# Interface edits in a nanobody against UPF0102 protein F8C82_14500

The target was UPF0102 protein F8C82_14500 from Flavobacteriia.

Target sequence: MKNTKQNIGSEGENLAATHLKSLGYEIIGRNLRIKNDELDILAKDGEMLVFVEVKTRVSDTYGVPEDFVNYQKEQHMIRFAENYIFENDWRGESRFDIVAVHYQGRNTVLRHIVDAFYPSA

Starting nanobody, numbered sequentially: EVQLQASGGGFVQPGGSLRLSCAASGAIDGVLDMGWFRQAPGKEREFVSAIPYKNPNTHYYADSVKGRFTISRDNSKNTVYLQMNSLRAEDTATYYCAWYLPLSPELFRFYWGQGTQVTVSS

All structures and binding changes described here were predicted by computation, not measured.

## E106K and L107Y

The CDR3 edits E106K and L107Y gave a large predicted loss against the starting design. Binder E106 had formed a salt bridge with target R111 and a main-chain hydrogen bond with target H112, while binder L107 rested against the same arginine. Lysine may have replaced attraction with repulsion, but the variant could not be placed reliably and neither edit was tested alone. The starting sequence remained the working design.

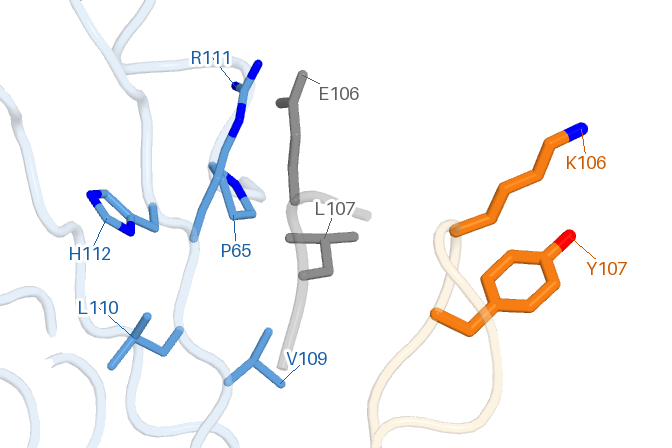
E106K and L107Y overlaid on the earlier pose near target V109, R111 and H112, with old side chains gray, new ones orange and target residues blue. In every panel, a dashed line is a polar contact in that particular model; only those that persist from model to model count as bonds in the text.

## Y100L and F108Y

The variant with Y100L and F108Y, both in CDR3, was expected to be a much weaker binder and was discarded. Binder Y100 had hydrogen-bonded to target H19, and binder F108 had lain against target H19 and L110. Leucine could not supply that hydrogen bond, and tyrosine brought a hydroxyl to a partly nonpolar site. Without a dependable pose, either explanation remained conjecture.

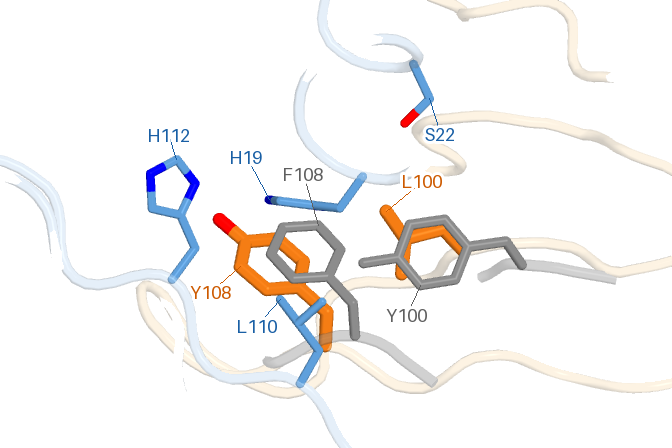
Y100L and F108Y beside target H19, S22, L110 and H112.

## Y100R, E106Y and Y111N

For the CDR3 edits Y100R, E106Y and Y111N, the predicted effect was strongly negative, and none was kept. They removed both the ring facing target H19 and the charge paired with target R111, whereas binder Y111 had made no persistent contact. The first two edits therefore seemed the likelier causes, although no trustworthy complex emerged.

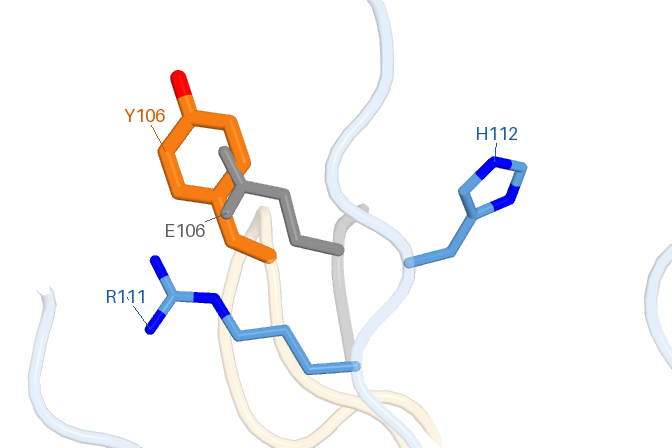
E106Y with target R111 and H112.

## Y100T, F108L and R109T

Combining Y100T, F108L and R109T in CDR3 produced a large predicted loss, leaving the working design unchanged. Binder R109 had only grazed target N107, T108 and V109, but the two aromatic residues had both leaned on target H19. Smaller side chains may have left that histidine poorly covered, though the variant's placement was too uncertain to show this.

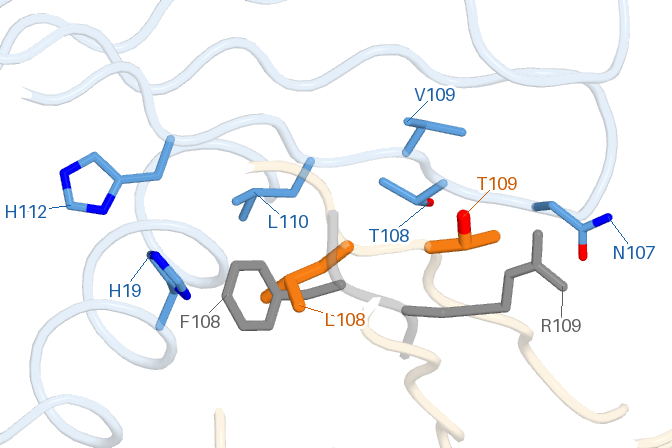
F108L and R109T near target H19, H112 and the stretch from N107 to L110.

## D29S and R109E

With D29S in CDR1 and R109E in CDR3, the nanobody was expected to be a far weaker binder, and both edits were dropped. Binder D29 had no lasting contact, and binder R109 merely brushed the target strand. These contacts did not explain the result, and the variant had no reliable pose.

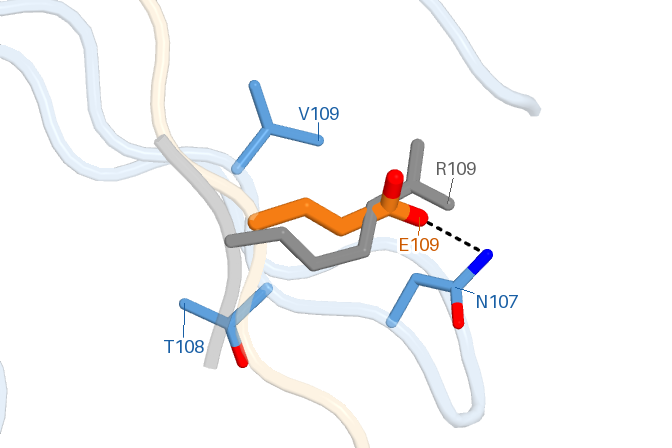
R109E alongside target N107, T108 and V109.

## F110I and Y111I

The predicted effect of the CDR3 pair F110I and Y111I was strongly negative, so it was not retained. Binder F110 had spanned target L15 and T18 on the helix and T108 on the strand. Isoleucine preserved the backbone hydrogen bond to target T108 and touched target L110, but no longer reached those helix residues. Binder Y100 also lost its hydrogen bond to target H19, while position 111 stayed out of steady contact. The shorter, branched side chain at 110 probably bridged helix and strand less well than a ring.

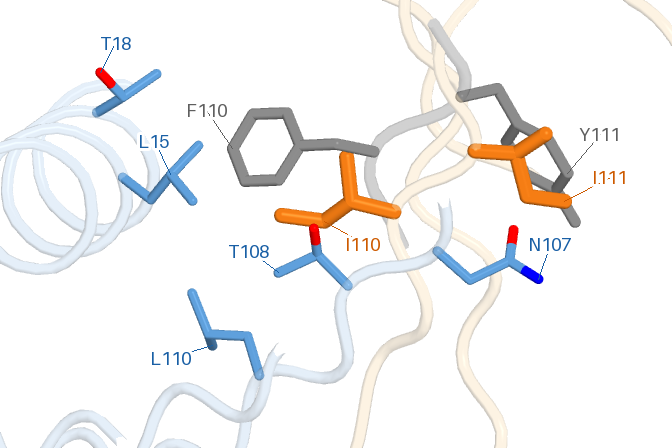
F110I and Y111I with target L15, T18, N107, T108 and L110.

## P52L, Y100H and P102R

P52L in CDR2, together with Y100H and P102R in CDR3, yielded a predicted gain, and this variant became the working design. Binder H100 kept the tyrosine's packing and hydrogen bond with target H19 and added a hydrogen bond to target S22. Neither proline had made a steady contact, whereas L52 met target S22 and R102 skimmed target L23. Binder D33 also gained a hydrogen bond to that serine. A compact ring able to donate and accept hydrogen bonds plausibly suited this polar patch, but the credit could not be divided among the edits.

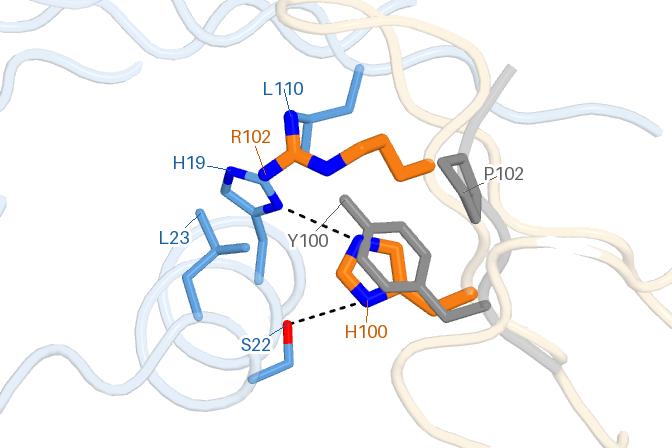
Y100H and P102R near target H19, S22, L23 and L110.

## L32I and T58V

Adding L32I in CDR1 and T58V in CDR2 was expected to make a stronger binder, and both were carried forward. Binder L32 had lightly touched target S22 and L23, and isoleucine settled against the serine. Position 58 had no stable contact before or after. Binder F108 reached target L23, and framework E44 engaged target E11 and N14, although binder D33, L52 and H100 each gave up an interaction with target S22. The benefit may have come from a small resettling along the helix.

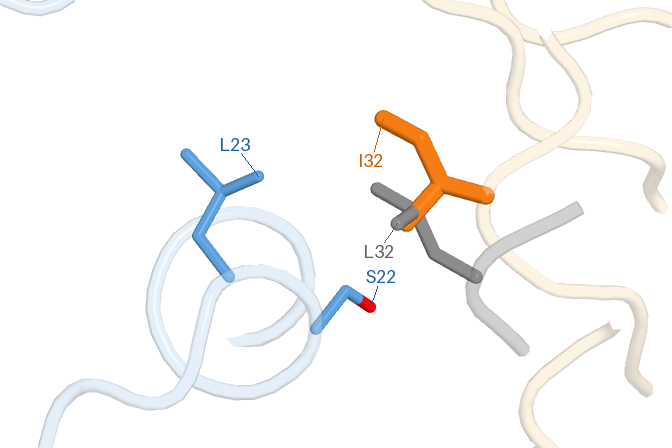
L32I beside target S22 and L23.

## L107F and F108L

A large predicted loss followed the CDR3 edits L107F and F108L, which were rejected. The nanobody adopted a different pose. Binder residue 107 left target V109 and R111 for H19, L23 and H112, the site previously held by binder F108. Residue 108 moved against target R111, and its backbone pairing shifted from target L110 to H112 and V114. This suggested that the site's preference for phenylalanine had pulled the loop out of register.

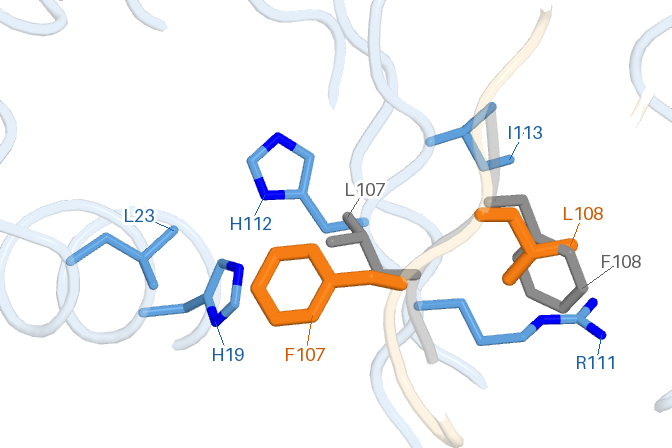
L107F and F108L near target H19, L23, R111 and H112, with the old binder overlaid on the new pose.

## D33L and F110S

D33L in CDR1 and F110S in CDR3 had a strongly negative predicted effect and were set aside. Leucine exchanged the aspartate's hydrogen bond to target S22 for packing. Serine at binder position 110 maintained the backbone bond to target T108 but lost contact with target L15, and binder E44 let go of target E11 and N14. Uncovering the nonpolar target leucine was a plausible cost, though this variant did not separate the edits.

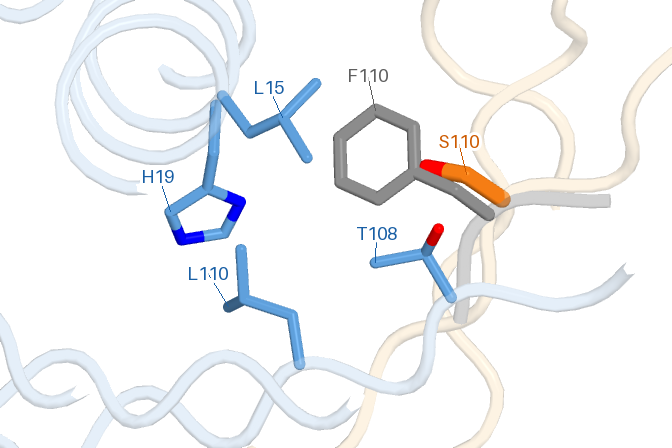
F110S with target L15, H19, T108 and L110.

## H100N and L103K

The variant carrying H100N and L103K in CDR3 was expected to be a much weaker binder and was not adopted. Histidine had packed against and hydrogen-bonded to target H19, which asparagine scarcely reached. Binder position 103 made no steady contact in either form, while binder I32 and E44 lost interactions with the helix. Polarity alone appeared insufficient at position 100 without the reach and surface of a ring.

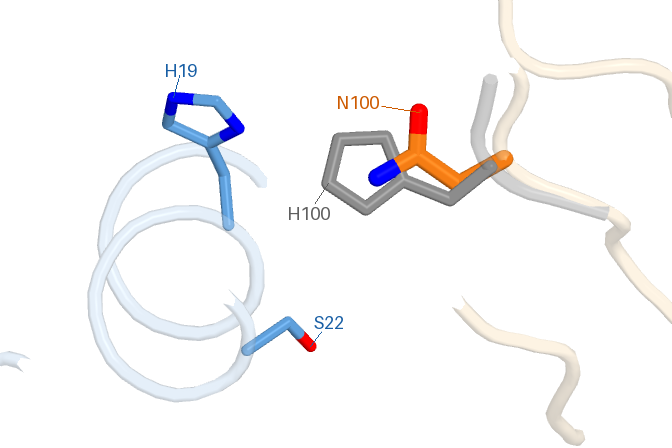
H100N next to target H19 and S22.

## D33S and F108I

Pairing D33S in CDR1 with F108I in CDR3 brought a large predicted loss, so the working design stood. Serine retained the hydrogen bond to target S22. Isoleucine still touched target H19 and L110 and kept its backbone pairing, but lacked the phenylalanine's contacts with target L23 and H112. Binder E44 again lost helix contacts. Incomplete filling of the site around position 108 seemed the likeliest explanation.

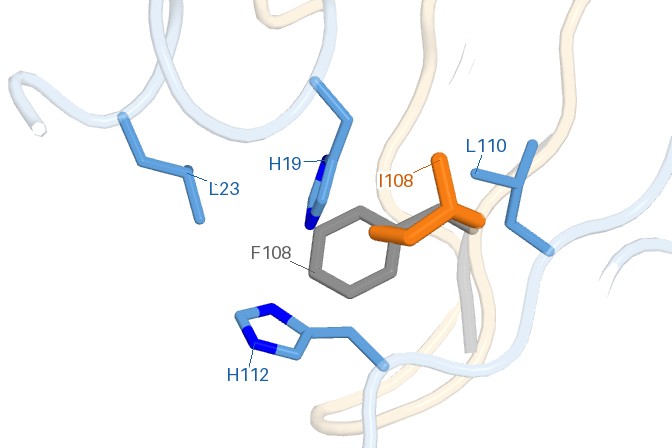
F108I among target H19, L23, L110 and H112.

## N55D and R109V

The predicted effect of N55D in CDR2 and R109V in CDR3 was positive, and both entered the working design. Binder position 55 made no persistent contact, and valine, like arginine, only brushed target N107, T108 and V109. Binder E44 lost its hydrogen bond to target N14, so the contacts did not account for the gain. Valine's preference for extended backbones might have helped, as might the more negative overall charge.

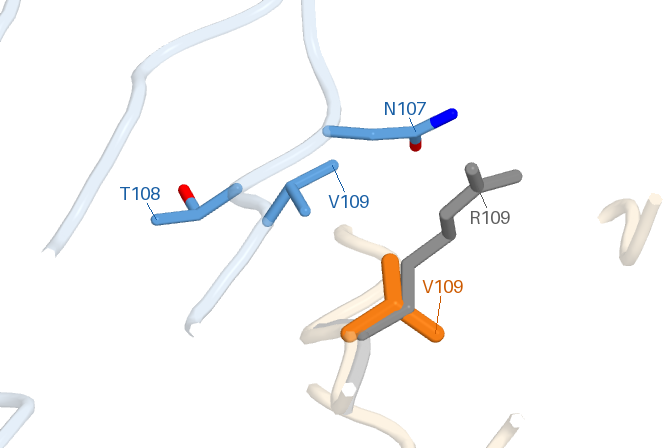
R109V alongside target N107, T108 and V109.

## D33L and V109R

D33L in CDR1 with the CDR3 reversion V109R left predicted binding about the same, and neither was taken up. Leucine traded the hydrogen bond to target S22 for packing against target T18 and S22, while arginine lay against target N107. Binder E106, L107 and F110 each shed some packing. Unless opposing effects cancelled, both edits were tolerated, which pointed to F110S as the main liability in the earlier D33L variant.

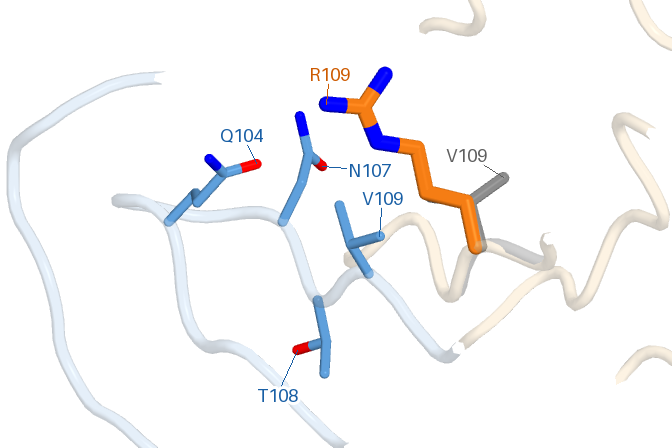
V109R with target Q104, N107, T108 and V109.

## L52Q, E106L and F110Y

The predicted effect of L52Q in CDR2 with E106L and F110Y in CDR3 was roughly neutral, and the working design was retained. Glutamine lost a marginal contact with target S22. Binder L106 gave up the salt bridge to target R111 and packing with target I113, yet preserved the backbone bond to target H112. Binder Y110 stayed against target L15 and H19, kept its pairing with target T108 and added a hydrogen bond to the histidine's backbone. The salt bridge thus appeared dispensable here, although new contacts may have offset its loss.

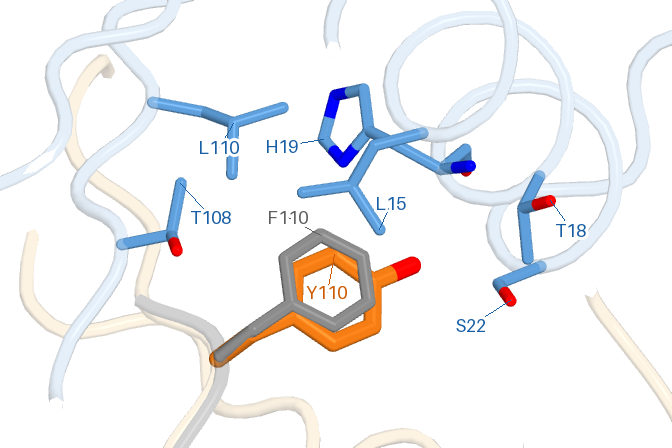
F110Y among target L15, T18, H19, S22, T108 and L110.

## The design with L32I, P52L, N55D, T58V, Y100H, P102R and R109V

The best design overall carried these seven edits and was expected to be a far stronger binder than the starting nanobody, with a confidently modelled interface.

Final sequence: EVQLQASGGGFVQPGGSLRLSCAASGAIDGVIDMGWFRQAPGKEREFVSAILYKDPNVHYYADSVKGRFTISRDNSKNTVYLQMNSLRAEDTATYYCAWHLRLSPELFVFYWGQGTQVTVSS

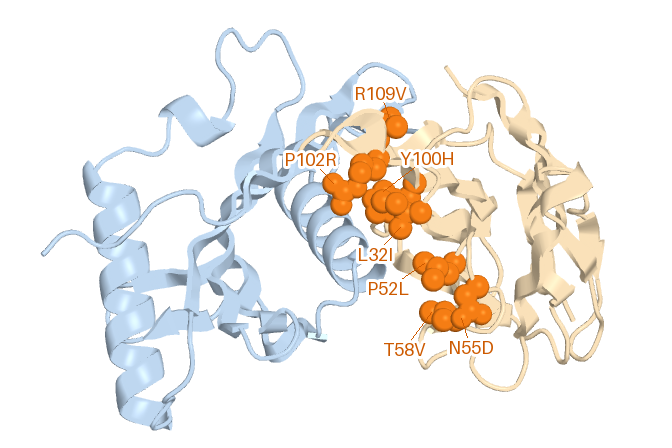
The whole final complex, with the target pale blue, the binder pale orange and side chains that differ from the start shown as orange spheres.

The predictions favored a CDR3 whose backbone at positions 106, 108 and 110 paired with target H112, L110 and T108, while its rings covered the neighboring helix. Framework F37, F47 and W112 extended that cover over target L15 and T18, and binder I32 and D33 met target S22.

Because edits always came in groups, the side-chain preferences remained inferences. They pointed to phenylalanine at binder position 108, phenylalanine or tyrosine at 110, and a hydrogen-bonding ring at 100, where the best design had histidine. Leucine suited position 107, and position 106 accepted glutamate or, in one combination, leucine. The predictions argued against replacing or shifting F108, placing non-aromatic residues at 100 or 110, and setting a positive charge opposite target R111.